Engineer: An aspartate on a target helix forms a salt bridge with our nanobody's framework. The target is a dinitrogenase iron-molybdenum cofactor biosynthesis domain-containing protein from Bacteroidia, possibly just one domain.

Target: MKVAIPSDDRVTITQRTGQSKGFMVYEVENNSVIYAEYRVNTQKEHDETEEHSHAQIIELLNDVDILLVAAIGKYMKKDIEQSNLKFQLVQGEKSLTQIIDNFIKSH

Starting nanobody: EVQLVESGGGLVQPGGSLRLSCAASGGTFSDAVMGWFRQAPGKEREFVAAISVAGGTTAYADSVKGRFTISADNSKNTAYLQMNSLKPEDTAVYYCAKLDYRRGYDWGQGTLVTVSS

The predicted pose of the binder on its target:
């Protein structure tokens, strides 16, 4: 199972998922992370002041089963619902290491 | 092959300090995320702290903020956990963890910290 978490720094979760510089992607098997990588969210048609396309994020994560987020906007939620990607809100946790460990324990 | 060797555990009185070390060999240390977890007898493992070696960004569990400091020395392939103002509830086996790209987590064998009068 592949799990993604938005992060700018590979340690803490990005609060605004659509504005994240990238995503940590974890592969979870038998209660363990067996693989991880960081995927950069690059928008070549935008400068730093423009909004990111939700469609490009969904394509970047096209092999991911679930996205763990601190918050999700109405339009991004709608776009995810039209894809194979699932999402789950995480509350209070800021550390990617803590978030993925808690996810593994509950699944 | 990645190996992690923790050291620095021991018996300490409440209010005391200890410094844990985690020496890493194998793999690449400079782009790793290093972490510390702990497990008390009969309890679930809990997150303590993490650091991005390259960027220096840190995160801490709420229960240790202001008392514990994680750091890394890329030249020695070693992560550290400075533990100050220790409390009896900090008693646990402390595990070092290393997250490499393309490998997942590697774990040390643990070092025991006992905080007791």
């Amino acid at each position: 199972m592949k799990v993604a978490i938005p992060s700018d720094d590979r340690v803490t979760i990005t609060q605004r998922t659509g504005q994240s510089k990238g995503f940590m992607v974890y592969e979870v098997e038998n209660n363990s992370v067996i693989y991880a990588e960081y995927r950069v969210n690059t928008q070549k048609e935008h400068d730093e002041t423009e909004e990111h396309s939700h469609a490009q994020i969904i394509e970047l994560l096209n092999d991911v089963d679930i996205l763990l987020v601190a918050a999700i906007g109405k339009y991004m939620k709608k776009d995810i619902e039209q894809s194979n990607l699932k999402f789950q809100l995480v509350q209070g946790e800021k550390s990617l290491t803590q978030i993925i460990d808690n996810f593994i324990k509950s699944h | 092959e990645v190996q992690l060797v923790e050291s620095g555990g021991g018996l300490v009185q409440p209010g005391g300090s200890l410094r844990l070390s985690c020496a890493a060999s194998g793999g690449t240390f400079s782009d790793a995320v290093m972490g510390w977890f702990r497990q008390a007898p009969g309890k679930e493992r809990e997150f303590v702290a993490a650091i991005s070696v390259a960027g220096g960004t840190t995160a801490y569990a709420d229960s240790v903020k202001g008392r514990f400091t994680i750091s890394a020395d890329n030249s020695k392939n070693t992560a550290y956990l400075q533990m100050n103002s220790l409390k009896p509830e900090d008693t646990a086996v402390y595990y070092c963890a290393k997250l490499d790209y393309r490998r997942g987590y590697d774990w040390g064998q643990g070092t025991l910290v006992t905080v007791s009068s």

How do they fit together?

Analyst: All structures and binding effects here are computed, not measured. Numbering is sequential, not an antibody scheme. Nanobody Arg45 makes that bridge to target Asp101, CDR3 follows a target strand, and CDR2 meets a loop.

Engineer: What does p.Arg102Gly do? This CDR3 arginine rests against target Tyr35 and shares a backbone hydrogen bond with target Ala36.

Analyst: The variant is expected to be a stronger binder and becomes the parent sequence. Glycine gives up the Tyr35 contact but keeps the bond. Having no side chain may let CDR3 settle against the strand.

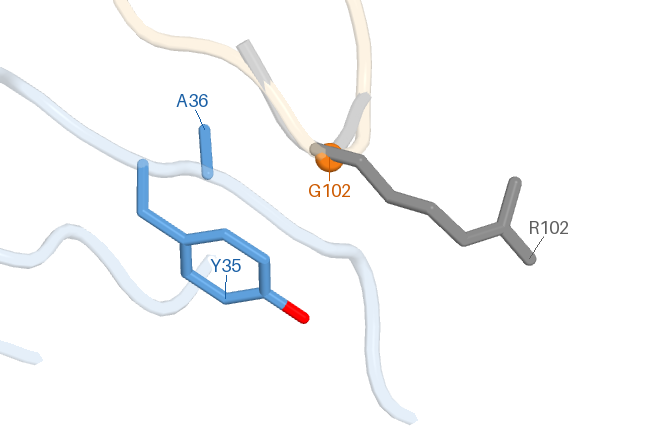
p.Arg102Gly beside target Tyr35 and Ala36, with the old side chain gray, the new residue orange and the target blue. Only one of the repeated predictions is pictured each time, with dashes for its possible hydrogen bonds; the discussion ignores those that don't recur across predictions.

Engineer: And p.Tyr101Glu with p.Gly102Arg? Tyr101 hydrogen-bonds to target Arg10 and lies against it and Glu37, while Gly102 bonds to target Ala36.

Analyst: The predicted effect is neutral, so the parent sequence stays. Glu101 touches target Arg10 and bonds to the Tyr38 backbone, and Arg102 adds a bond to target Tyr35. Nanobody Gly104 loses its backbone bond to target Ile34, so gains and losses may cancel.

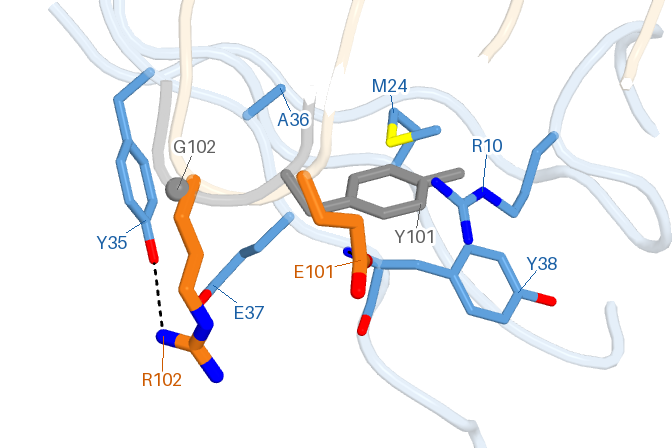
p.Tyr101Glu and p.Gly102Arg near target Arg10, Tyr35 and Tyr38.

Engineer: What about p.Gly102Ala, adding a methyl where the backbone meets target Ala36?

Analyst: A weaker binder is expected. Alanine keeps that bond and touches target Tyr35, but the Gly104 bond to target Ile34 goes again. Even a small side chain seems to disturb the pairing.

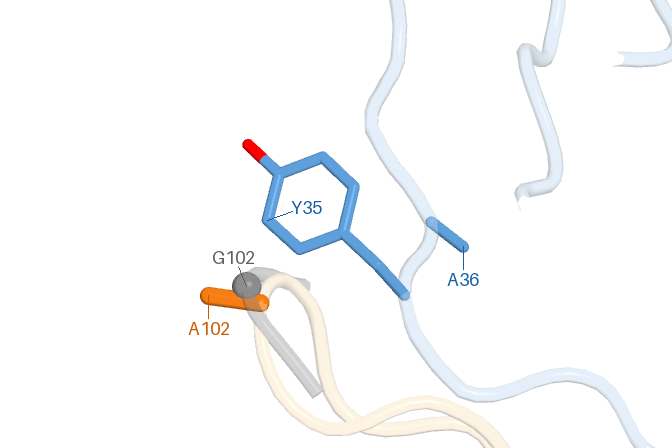
p.Gly102Ala beside target Tyr35 and Ala36.

Engineer: Take p.Thr57Phe with p.Gly104Gln. Thr57, in CDR2, contacts target Asp9 and Val11, and Gly104 has that Ile34 bond.

Analyst: The predicted effect is strongly negative. Phe57 keeps the same partners, while Gln104 touches Ile34 without bonding. Nanobody Tyr101 loses target Glu37, and Arg103 loses its backbone bond to target Ala36. CDR3 may be displaced, though neither edit is isolated.

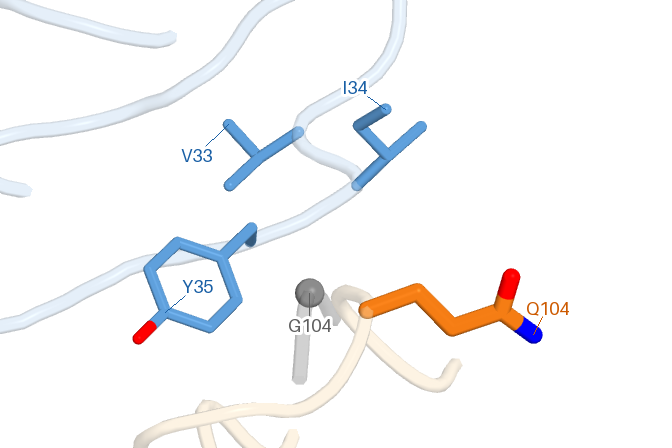
p.Gly104Gln beside target Val33, Ile34 and Tyr35.

Engineer: How about p.Thr58Ser with p.Gly102Ile? Thr58 grazes target Val11 and Thr12, and Gly102 pairs with target Ala36.

Analyst: This is expected to be a much weaker binder, with no reliable placement on the target. Branched isoleucine plausibly obstructs the strand pairing, but the serine could contribute.

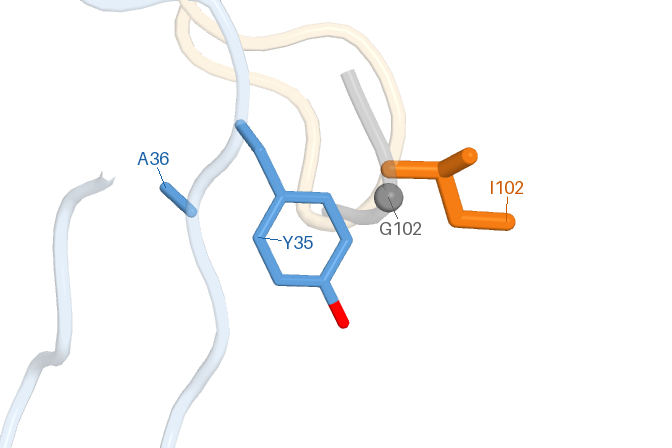
p.Gly102Ile beside target Tyr35 and Ala36.

Engineer: And p.Tyr105His? This CDR3 tyrosine sits against target Val33 and bonds to its backbone.

Analyst: The predicted effect is large and negative, and the binding position becomes uncertain. A smaller, more polar ring probably suits this hydrophobic spot poorly.

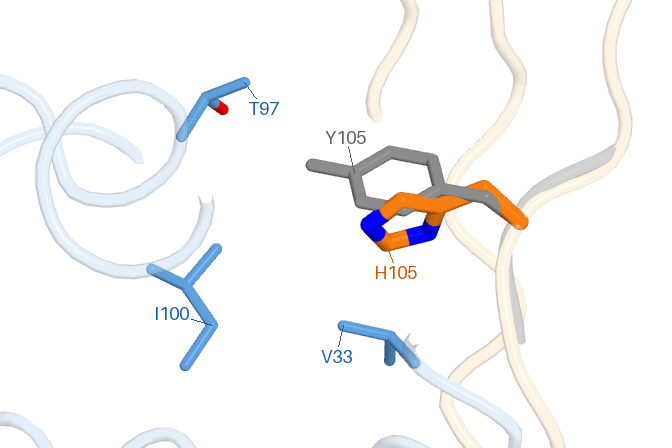
p.Tyr105His overlaid on the parent pose, near target Val33, Thr97 and Ile100.

Engineer: What of p.Tyr101Arg with p.Arg103His? Tyr101 engages target Arg10 and Glu37, and the Arg103 backbone bonds to target Ala36.

Analyst: Predicted binding is essentially unchanged, and the parent sequence stands. His103 preserves the bond, which needs no particular side chain. Arg101 only brushes Ala36, and the contacts don't explain why that costs so little.

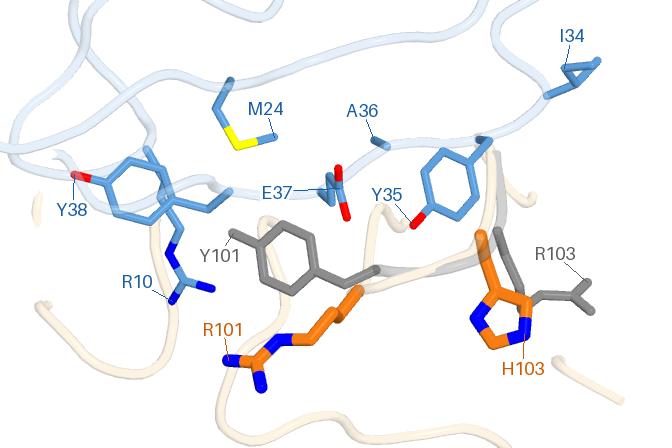
p.Tyr101Arg and p.Arg103His near target Arg10, Ala36 and Glu37.

Engineer: In CDR2, what about p.Ala50Met with p.Thr57Gln? Ala50 skims target Val11 and Thr97, while Thr57 rests on target Asp9 and Val11.

Analyst: A far weaker binder is expected, and no dependable pose emerges. The longer side chains may crowd the target surface, but their effects can't be separated.

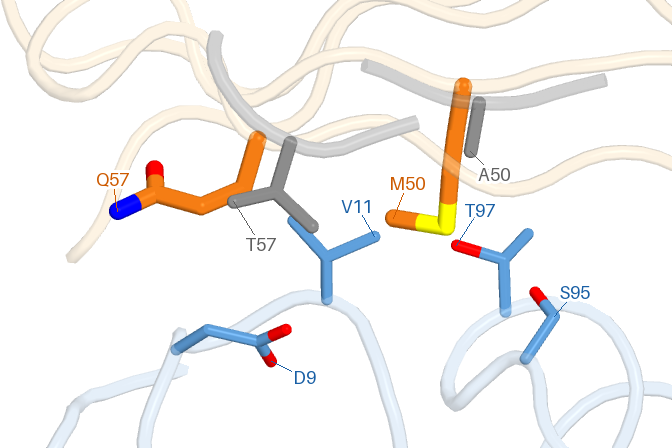
p.Ala50Met and p.Thr57Gln near target Asp9, Val11 and Thr97.

Engineer: Consider p.Tyr101Val with p.Gly102Ile, replacing the ring against target Arg10 and Glu37 and the glycine bonded to target Ala36.

Analyst: The predicted effect is sharply negative. Both new residues only skim the strand, and nanobody Leu99, Ile102 and Arg103 all lose their hold on Ala36. Adjacent branched side chains may keep the backbones apart.

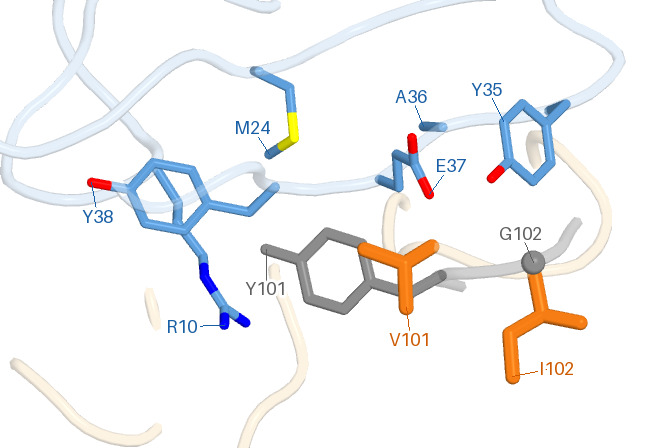
p.Tyr101Val and p.Gly102Ile near target Tyr35, Ala36 and Glu37.

Engineer: And p.Tyr101Phe with p.Tyr105Trp? The first tyrosine bonds to target Arg10 and touches Glu37, and the second holds target Val33.

Analyst: The pair is expected to make a stronger binder, and both edits enter the parent sequence. Phe101 loses the hydrogen bond but lies against target Arg10, Met24, Glu37 and Tyr38. Trp105 keeps Val33 and reaches Ile100, Asp101 and Ile104 on the target helix. Broader nonpolar packing probably helps, though the credit can't be divided.

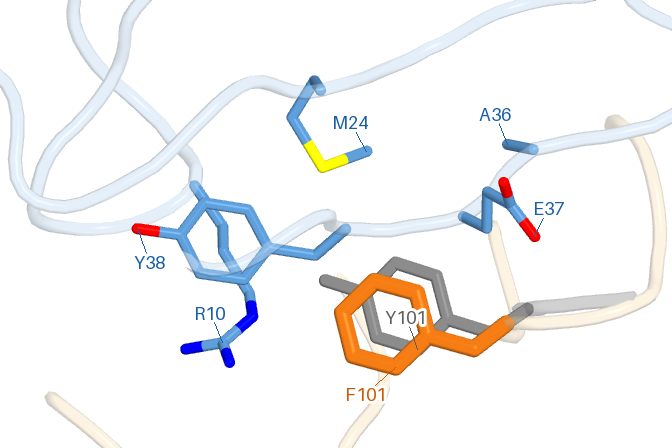
p.Tyr101Phe among target Arg10, Met24, Glu37 and Tyr38.

Engineer: What happens with p.Ile51Pro and p.Ala59Asp? In CDR2, Ile51 is in faint contact with target Val11, and Ala59 sits against target Ser95.

Analyst: This variant is expected to be a much weaker binder, without a trustworthy pose. Proline could distort the nanobody's strand, or aspartate could bury a charge at the interface.

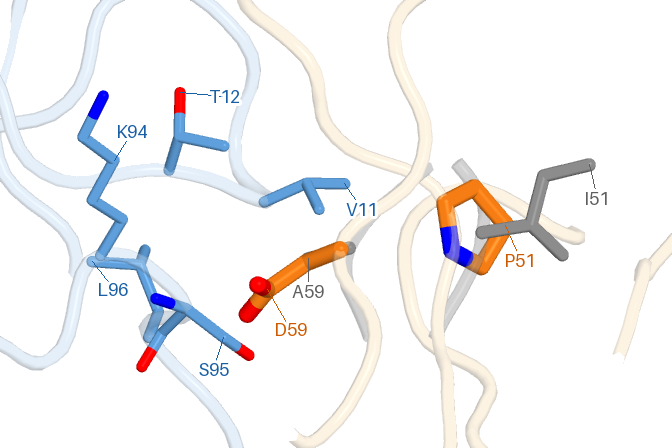
p.Ile51Pro and p.Ala59Asp overlaid on the parent pose, near target Val11 and Ser95.

Engineer: And p.Trp105Ile? The tryptophan spans target Val33, Ile100, Asp101 and Ile104.

Analyst: The predicted effect is negative. Isoleucine retains the Val33 packing and backbone bond but misses the helix, and nanobody Glu44 loses target Lys105. Hydrophobicity alone seems insufficient here.

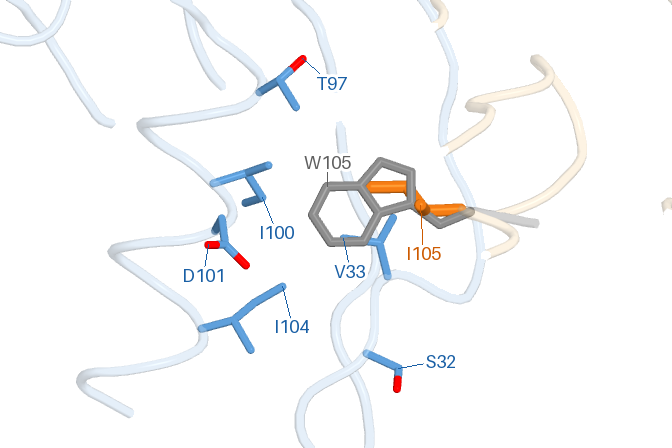
p.Trp105Ile near target Val33, Ile100, Asp101 and Ile104.

Engineer: How does p.Thr58Ile with p.Trp105Met fare? Thr58 brushes target Val11 and Thr12, while Trp105 links the target's strand and helix.

Analyst: No real change is predicted, so neither edit is kept. Ile58 grazes Val11, and Met105 holds only target Val33. Nanobody Leu99 gains target Tyr26, while Glu44 loses target Lys105 and Gly104 loses its Ile34 bond. Flexible methionine may fit better than isoleucine, or the other edit may compensate.

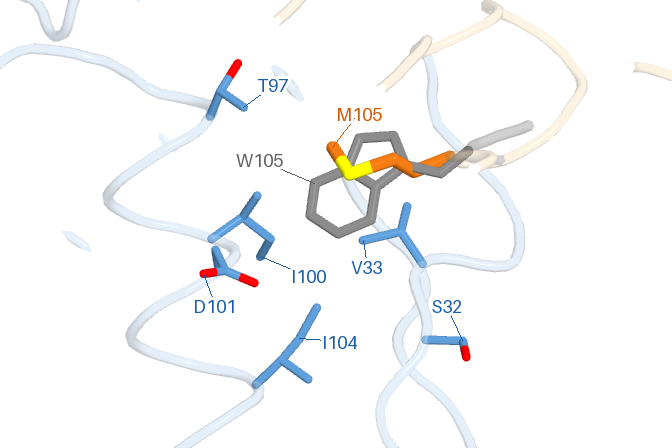
p.Trp105Met near target Val33, Ile100 and Ile104.

Engineer: What about p.Ile51Arg with p.Ala54Glu? Ile51 hardly reaches target Val11, and Ala54, also in CDR2, has no lasting target contact.

Analyst: The predicted effect is positive, and this becomes the parent sequence. Arg51 still only grazes Val11, and Glu54 finds no steady partner, so the contacts don't explain the gain.

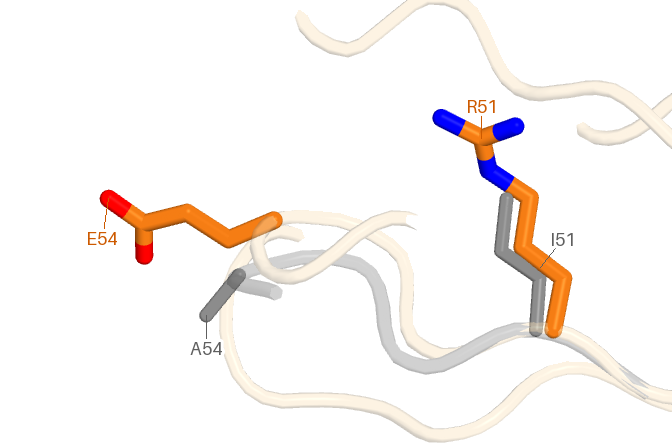
p.Ile51Arg and p.Ala54Glu, with no target residue near enough to draw.

Engineer: And p.Gly55Leu, at another CDR2 position without a steady target contact?

Analyst: It is expected to be a weaker binder. Leucine meets target Asp9 and Arg10, and nanobody Trp105 trades target Ile104 for Thr97. The Glu44 contact with target Lys105 goes, as does Arg45's bond to the target Asn31 backbone. Added bulk may tilt the nanobody.

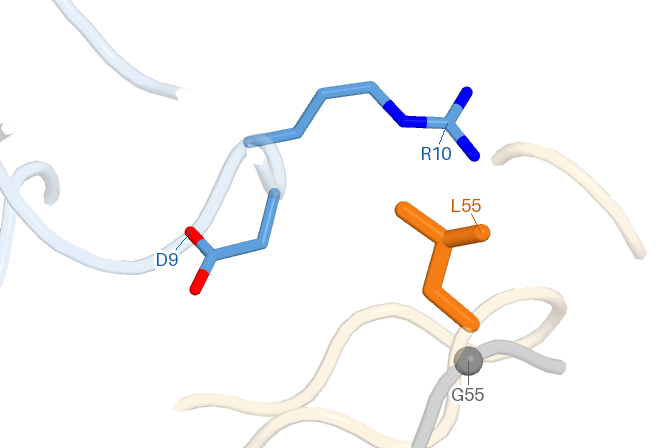
p.Gly55Leu beside target Asp9 and Arg10.

Engineer: What does p.Asp100Glu do? This CDR3 aspartate only just reaches target Ala36.

Analyst: The predicted effect is negligible, leaving the parent sequence in place. Glutamate has the same charge and marginal contact, so its extra length apparently matters little.

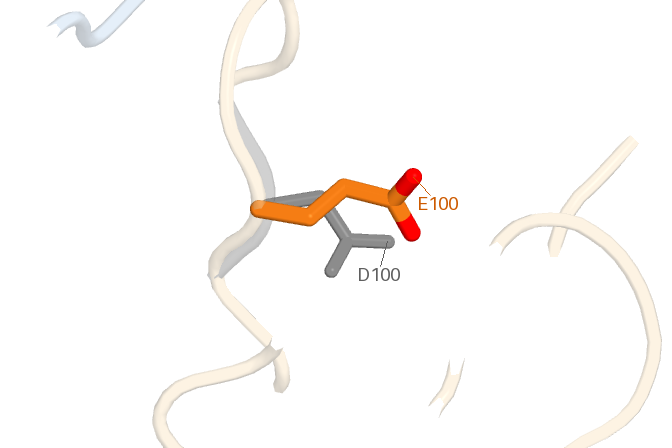
p.Asp100Glu, with no target residue close enough to show.

Engineer: And p.Ser52Lys? This CDR2 serine lightly touches target Asp9 and Val11.

Analyst: A weaker binder is expected. Lysine lies against target Arg10, bringing positive charges together, and repulsion is a likely cause.

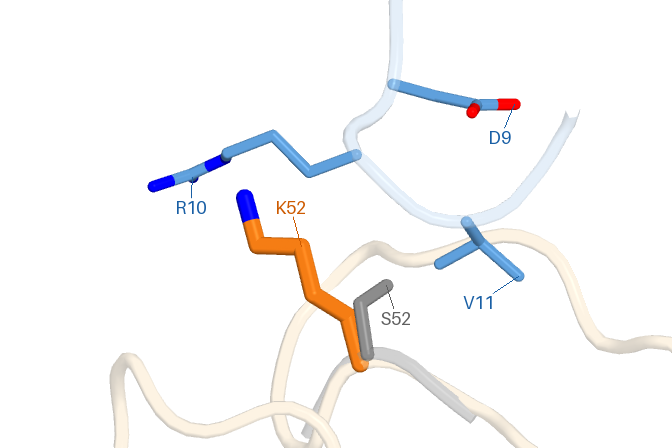
p.Ser52Lys near target Asp9, Arg10 and Val11.

Engineer: What about p.Ser52Asp with p.Gly55Leu, changing that serine near target Asp9 and Val11 and the glycine without a steady partner?

Analyst: The predicted effect is negative. Asp52 forms no salt bridge with target Arg10, while Leu55 meets target Asp9 and Arg10. Nanobody Thr57 gains a bond to the Asp9 backbone, but Arg45 loses target Asn31 and Trp105 again swaps target Ile104 for Thr97. This resembles leucine alone, suggesting aspartate doesn't offset it.

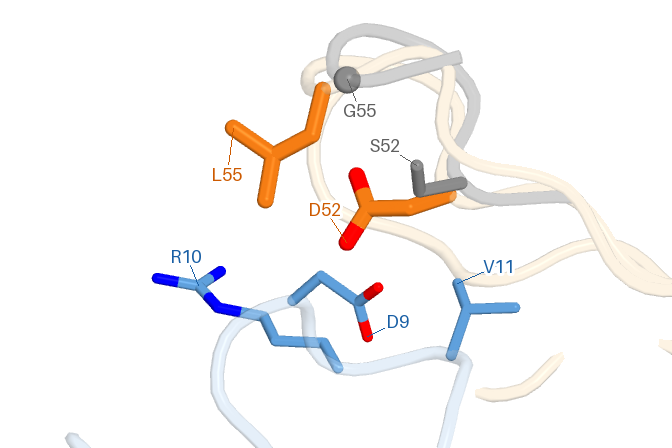
p.Ser52Asp and p.Gly55Leu near target Asp9, Arg10 and Val11.

Engineer: Which design comes out best overall?

Analyst: The one carrying p.Ile51Arg, p.Ala54Glu, p.Tyr101Phe, p.Arg102Gly and p.Tyr105Trp. It is expected to be a much stronger binder than the starting nanobody, with a confidently modelled interface.

Final nanobody: EVQLVESGGGLVQPGGSLRLSCAASGGTFSDAVMGWFRQAPGKEREFVAARSVEGGTTAYADSVKGRFTISADNSKNTAYLQMNSLKPEDTAVYYCAKLDFGRGWDWGQGTLVTVSS

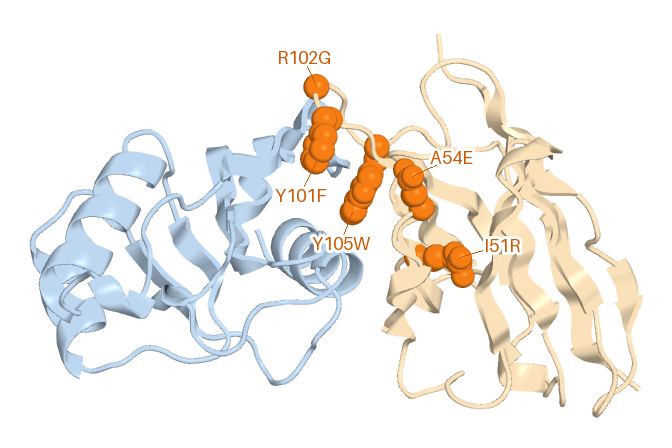
The final complex, with the target pale blue, the nanobody pale orange and side chains that differ from the start as orange spheres.

Engineer: So what does this target want from a binder?

Analyst: The predictions favor a CDR3 whose backbone pairs with target Val33, Ile34 and Ala36, with glycine at nanobody position 102 and probably 104. On either side, they favor phenylalanine at 101, against target Arg10, Met24 and Tyr38, and tryptophan at 105, reaching target Ile100 and Ile104, although substitutes at both are tolerated in some pairs.

The framework, never edited, covers the target helix through aromatic Phe37 and Phe47 and the Arg45 salt bridge to target Asp101. In CDR2, the predictions favor Arg51 with Glu54, for unclear reasons, and keeping small residues at 50, 52, 55, 57 and 59, though several were changed only in pairs.

They disfavor alanine or isoleucine at nanobody position 102, histidine or isoleucine at 105, leucine at 55, and lysine at 52 beside target Arg10. The pair of proline at 51 and aspartate at 59 also fares poorly.